Biochemist: What is the target?

Structural biologist: An RCK N-terminal domain-containing protein from Clostridiaceae, possibly just one domain of it. The site is a mostly helical surface mixing nonpolar and charged side chains.

Biochemist: Here is the target sequence: MNYVIIGGDSKACRDFINILAGSIDHLTIICPEIQYAQSLPAEFKGNLVIGNLRKESTLEKANLSSADTVLIWTKNEDINALLAAAVKKIYNVKNVVVYTCESKNSKFYEDLEIDTVAISKFL

And the starting minibinder, our first working design: EEEEEEEEEEEEEEALRYAASLFVDALRASGFSSESANIFLSIVERVLEEAEEGDEEDREDVEEFISNVVARLAA

Here is the predicted structure of the unmutated complex.
């Protein structure tokens, strides 16, 4: 199973990423800034992609066409939605999950068969 | 001068609304609900507004990315 997570700009997300890095053998992490990846465990064996999340070239570096699941968790809800649509429709990923503290995009995600996980806006 | 800028802003807003209506219509023709098409349009507008503060190259990259997403949503 090939997992990709896009995020890292919040401590809660970085803590979650560290749990995944210890539990999943085939993990790719896409982060907008290198400093968000500095807490990764030394034994992390997956792939790390650093790049502007508003650029398709960043996504191209992550081999998303081979991903079984993509998790999206950034502080920017508009970017979350744009990325989710791209991952679902450009790269044909079947299992896309967005971590979100808002419900305003719920119908959009529902129509694209994108799953959501509710998080606290204080995270 | 301010009156001319205000009139130009109104004309630009009308053109943007027309383009937005065409964008929404294209997504609806591809099977999107009106609600989902309008949600995505709002997302695009906010992302492009934020990109206007960046340099021209970054803005062009954002516009290209959005265009590719729209093309796949409309397919």

Structural biologist: All the structures and binding outcomes here are computed, not measured.

Biochemist: Take F40→R + L73→F. Binder F40 rests on target L82 and F108, and L73 on target K89 and L112. Does this mutant bind more tightly?

Structural biologist: No, predicted binding is far weaker, with no reliable placement on the target. A charge among nonpolar residues may be costly, as may a bulkier residue at 73.

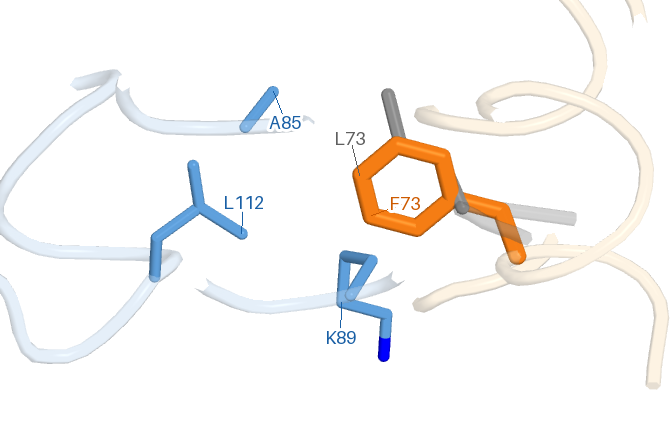
L73→F beside target A85, K89 and L112, with the old side chain gray, the new one orange and target residues blue. Here and below, any dashes link polar atoms that lie close in one sampled model; the text goes by what most predictions agree on, which may be fewer bonds.

Biochemist: Is binding enhanced by I39→H + I66→V? In helix 2, I39 touches target N105 and F108; in helix 3, I66 touches target L82.

Structural biologist: No, it is predicted to diminish. H39 hydrogen-bonds to target N105 and the K104 backbone but leaves F108, while V66 keeps L82. The polar bonds may not repay the lost nonpolar packing.

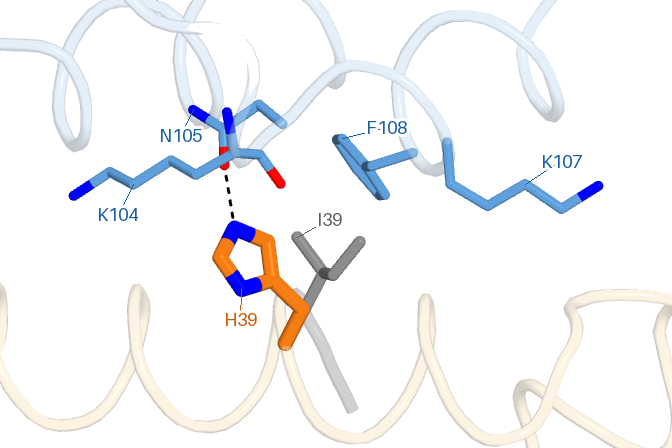
I39→H with target K104, N105, K107 and F108.

Biochemist: Should S42→R + V62→T bind worse? S42 has no lasting target contact, and V62 lies against target R54.

Structural biologist: No, it should bind better, and becomes the working design. T62 adds a hydrogen bond to target R54, and binder D58 now bonds with target N52 and R54. R42 makes no consistent contact, so the threonine hydroxyl is the likelier cause, though it isn't isolated.

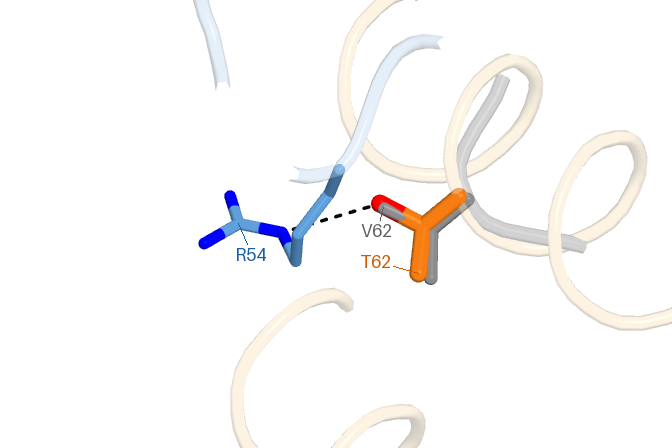
V62→T with target R54.

Biochemist: Better or worse after I43→V? That helix 2 isoleucine meets target D78 and A81.

Structural biologist: Better, by prediction, so it is carried forward. Valine keeps both partners, while binder F40 gains target A85 and F65 gains target K55. The smaller side chain perhaps lets the helices settle closer.

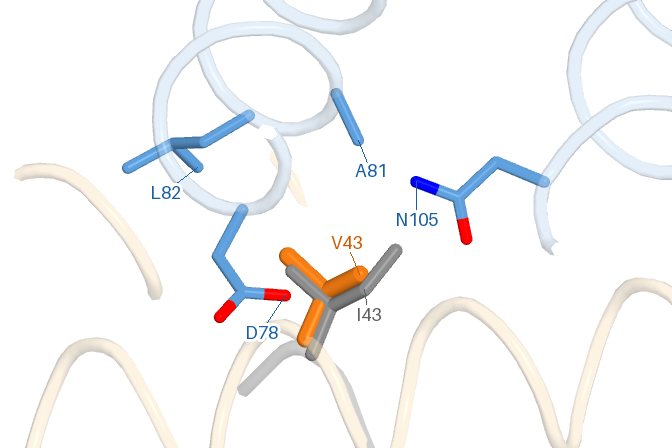
I43→V with target D78, A81, L82 and N105.

Biochemist: Would V47→W hurt the grip? One helical turn along, V47 sits against target R54, D78, I79 and L82.

Structural biologist: Yes, the modelled grip is far weaker. Tryptophan keeps those partners and hydrogen-bonds to the D78 backbone, but binder F40 loses target A85 and D58 loses its salt bridge to target R54. The large ring probably disturbs the surrounding fit.

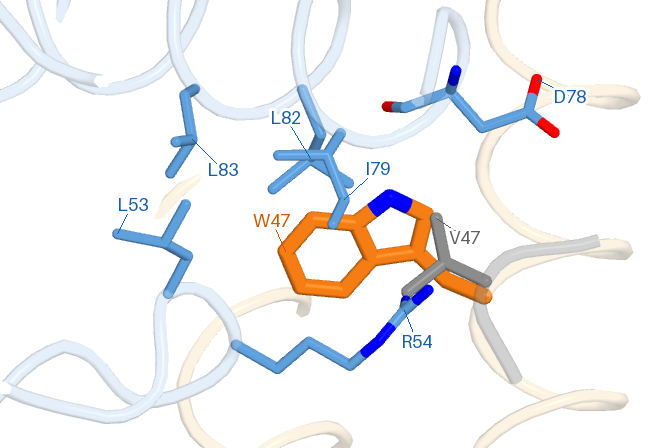
V47→W with target R54, D78, I79 and L82.

Biochemist: Does I39→F + R72→M bind more tightly? I39 contacts target N105 and F108; R72, late in helix 3, contacts target K89 and I90.

Structural biologist: No, predicted binding is essentially unchanged. Both keep their partners, and F39 also reaches target A81. Either position seems to accept a sizeable nonpolar replacement.

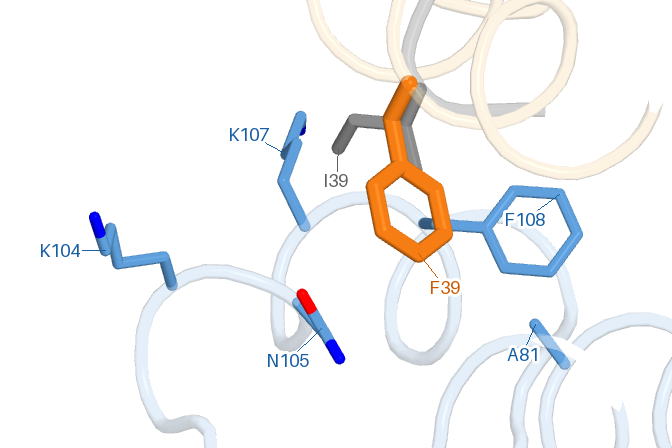
I39→F with target A81, N105 and F108.

Biochemist: Is binding enhanced by V47→A + V69→I? V47 nestles among target R54, D78, I79 and L82, and V69 among L82, A85 and A86.

Structural biologist: No, the prediction is weaker binding. I69 keeps its partners, but A47 only grazes the target. Alanine probably leaves a gap, though crowding at 69 could contribute.

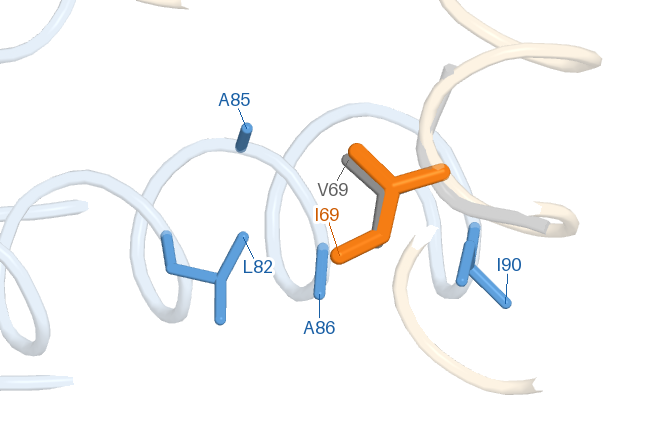
V69→I with target L82, A85 and A86.

Biochemist: Should F65→Y bind worse? This helix 3 ring touches target R54, K55, E56, L59, L82, L83 and A86.

Structural biologist: Yes, it should be far worse. Tyrosine loses target L83 and gains no hydrogen bond. Its hydroxyl probably ends up unpartnered in a leucine-lined pocket, where shedding water is costly.

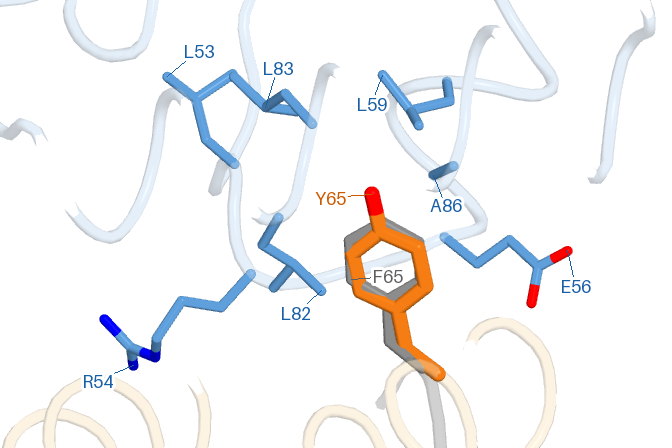
F65→Y with target L59, L82, L83 and A86.

Biochemist: Better or worse after I39→F + R46→L? I39 lies on target N105 and F108; R46 forms a salt bridge with target D78, near the like-charged K104.

Structural biologist: Neither, it should be similar. F39 again reaches target A81, and L46 leans on D78. Losing the salt bridge may be offset by relieving the repulsion from K104.

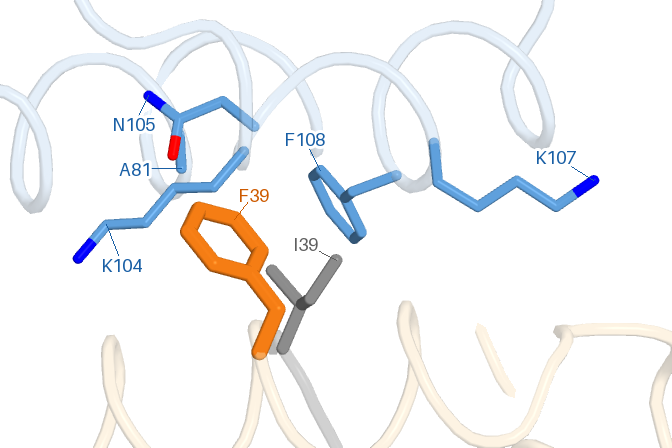
I39→F with target A81, K104, N105 and F108.

Biochemist: Would E50→L + L73→Y hurt the grip? E50 hydrogen-bonds to target N76 near the acidic D78, and L73 touches target A85, K89 and L112.

Structural biologist: Yes, a large loss is predicted. L50 trades the hydrogen bond for packing against target I79, and both Y73 and binder V69 lose target A85. A ring at 73 may push helix 3 away, but either substitution could be responsible.

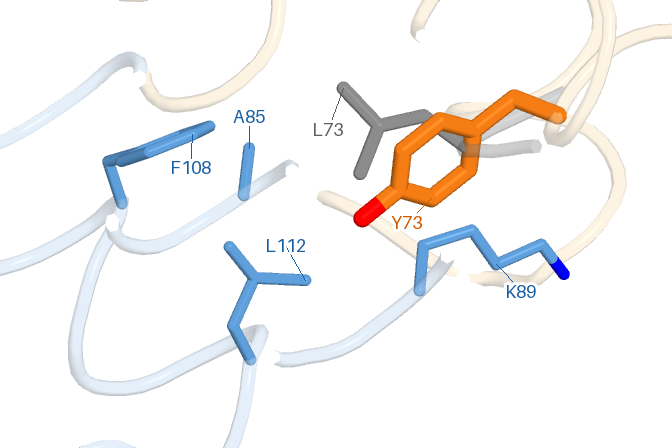
L73→Y with target A85, K89 and L112.

Biochemist: Does F32→W + F65→L bind more tightly? F32, in a loop, covers target F108 and L112, and F65 fills the pocket by target L59, L82 and L83.

Structural biologist: No, computed binding is weaker. W32 keeps its partners, whereas L65 retains only target R54, E56 and L82. Leucine seems too short for the pocket, though tryptophan may share the blame.

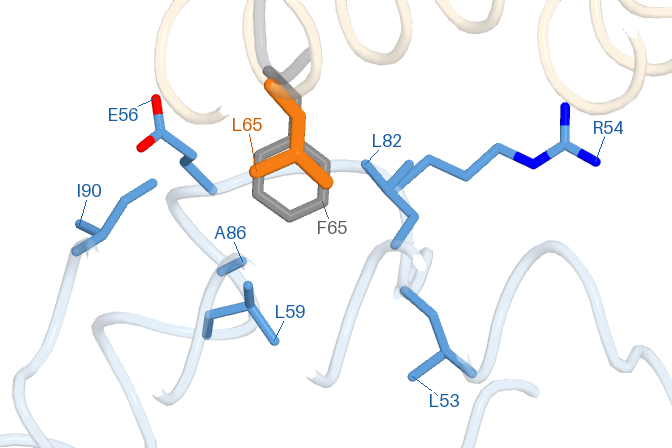
F65→L with target R54, E56, L59, L82 and A86.

Biochemist: Is binding enhanced by R72→A? The arginine lies along target K89 and I90.

Structural biologist: No, it is predicted to be essentially unaltered. Alanine still touches both, suggesting that the long chain and its charge add little.

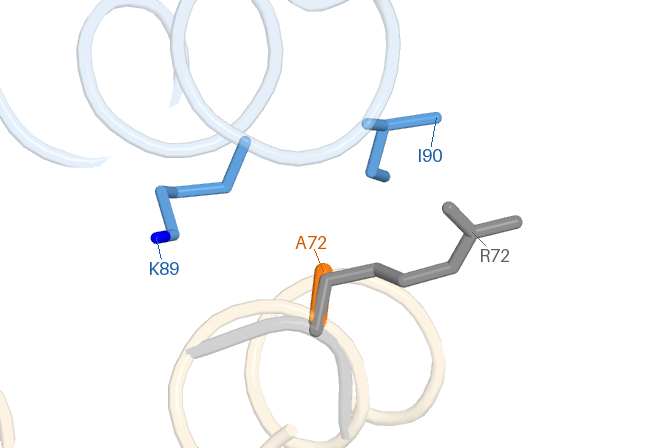
R72→A with target K89 and I90.

Biochemist: Should V47→L + G54→M bind worse? V47 contacts target R54, D78, I79 and L82; binder G54, in a loop, has no regular partner.

Structural biologist: No, it should bind better, and this is the new working design. L47 keeps D78, I79 and L82, while M54 takes over the packing against target R54. That arginine's salt bridge shifts from binder D58 to E50. Leucine may fill the space without tryptophan's crowding, but the credit can't be divided.

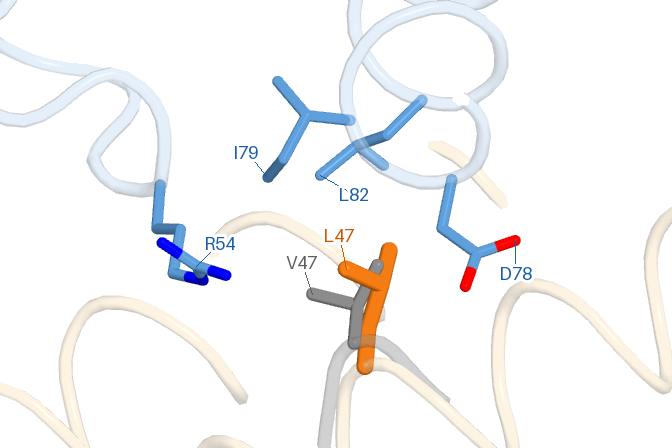
V47→L with target R54, D78, I79 and L82.

Biochemist: Better or worse after E14→R + F40→A? E14, in helix 1, doesn't engage the target; F40 rests on target L82, A85 and F108.

Structural biologist: Neither, it should be similar. R14 stays out of the interface, and A40 keeps only F108. The contacts don't explain why losing so much packing is tolerated.

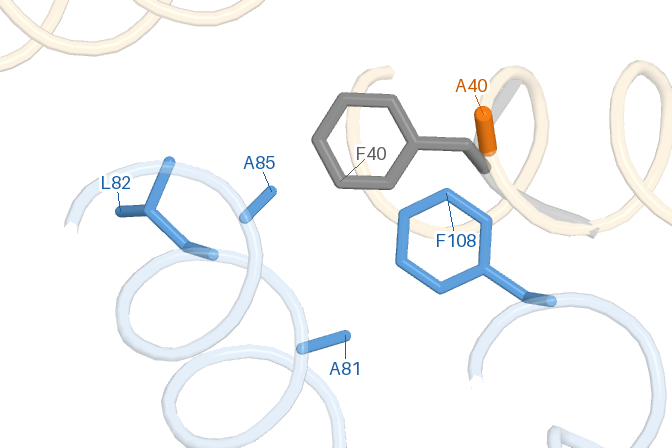
F40→A with target L82, A85 and F108.

Biochemist: Would S36→H + R46→E hurt the grip? Early in helix 2, S36 hydrogen-bonds to target D111 and the backbone of K107 and F108. R46 pairs with target D78.

Structural biologist: Yes, predicted binding falls sharply, and no dependable binding arrangement emerges. Histidine may not fit so near the target backbone, and glutamate could repel D78.

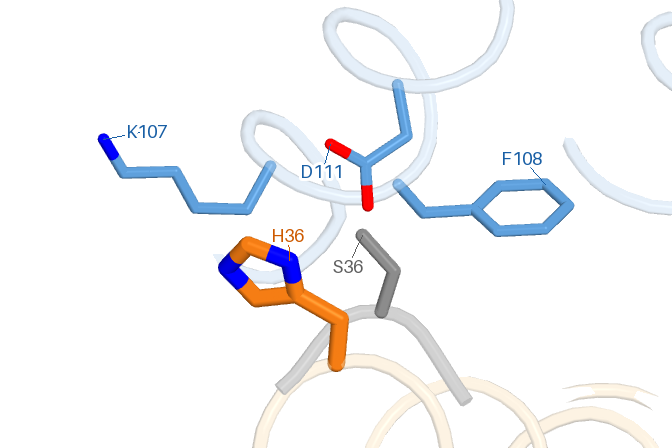
S36→H with target K107, F108 and D111.

Biochemist: Does S36→R + E50→S bind more tightly? S36 is tucked against target K107, F108 and D111, and E50 forms a salt bridge with target R54.

Structural biologist: No, it is predicted to be far weaker, again without a trustworthy docked position. Bulk at 36 is common to both mutants, suggesting crowding, though removing the salt bridge may also matter.

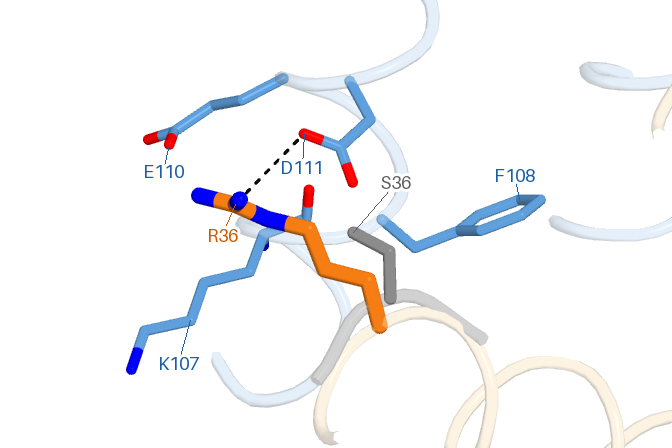
S36→R with target K107, F108, E110 and D111.

Biochemist: Is binding enhanced by R46→N + N68→R? R46 pairs with target D78, and N68, in helix 3, hydrogen-bonds to target E56.

Structural biologist: No, computed binding is essentially unaltered. N46 hydrogen-bonds to D78, while R68 forms a salt bridge with E56 and touches target I90. Binder D61 loses its bridge to target K55, so gains and losses may cancel.

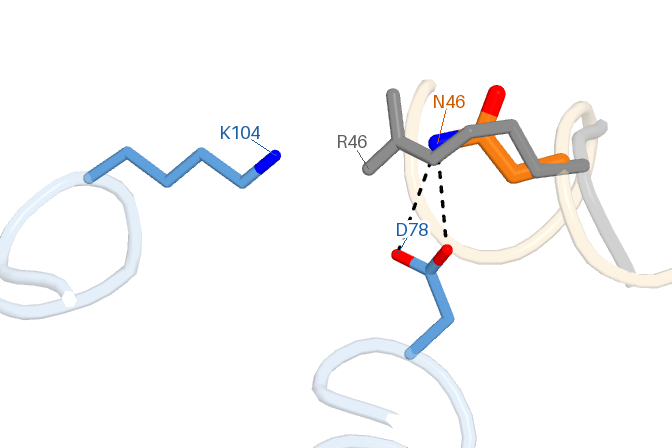
R46→N with target D78 and K104.

Biochemist: Should S36→A + N68→R bind worse? S36 hydrogen-bonds to target K107, F108 and D111, and N68 to target E56.

Structural biologist: No, it should be about the same. A36 loses the hydrogen bonds but stays against those residues, and R68 again pairs with E56. Small size probably matters more than the hydroxyl at 36, unless R68 masks a loss.

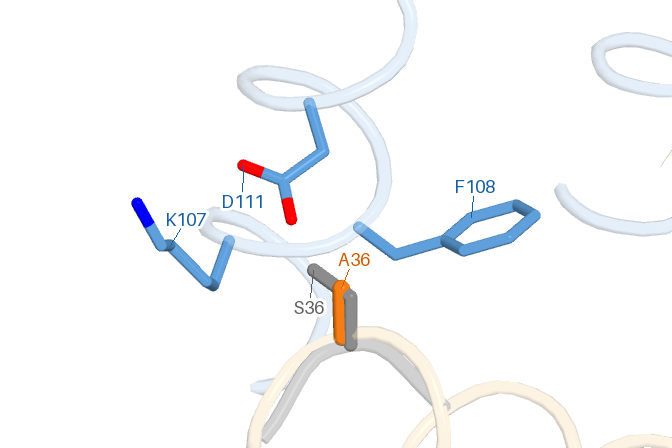
S36→A with target K107, F108 and D111.

Biochemist: Which design comes out best?

Structural biologist: The one carrying S42→R + I43→V + V47→L + G54→M + V62→T. Its interface is confidently modelled, and it is predicted to bind far better than the start.

Its sequence is: EEEEEEEEEEEEEEALRYAASLFVDALRASGFSSESANIFLRVVERLLEEAEEMDEEDREDTEEFISNVVARLAA

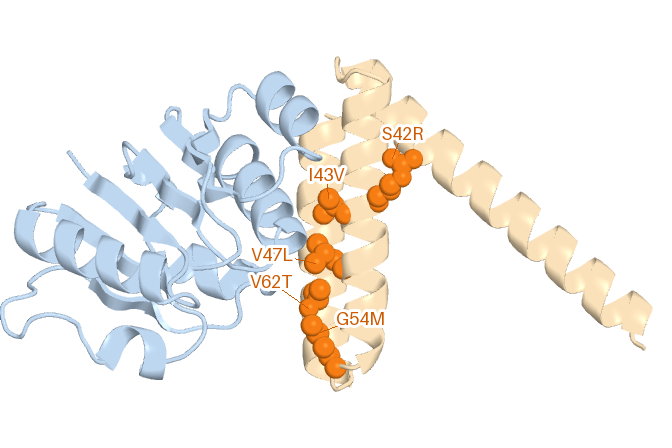
The final complex, with the target pale blue, the binder pale orange and side chains that differ from the start as orange spheres.

Biochemist: So what does this target want from a binder?

Structural biologist: The predictions favor well-sized nonpolar side chains from helices 2 and 3 around target L82. They favor phenylalanine at binder 65, over tyrosine and probably leucine, in the pocket by target L59 and L83; valine at 43, against target D78 and A81; and a medium aliphatic residue at 47, against target I79. Threonine at 62 and methionine at 54, both beside target R54, accompany predicted gains.

Near target F108, they lean toward a small residue at binder 36, a nonpolar one at 39 and leucine at 73. Positions 46, 68 and 72 look permissive. The clearest things to avoid are tryptophan at 47 and tyrosine at 65. On the less certain evidence of paired substitutions, the predictions also disfavor bulk at 36, charge at 40, rings at 73, an acid at 46 and losing the glutamate at 50.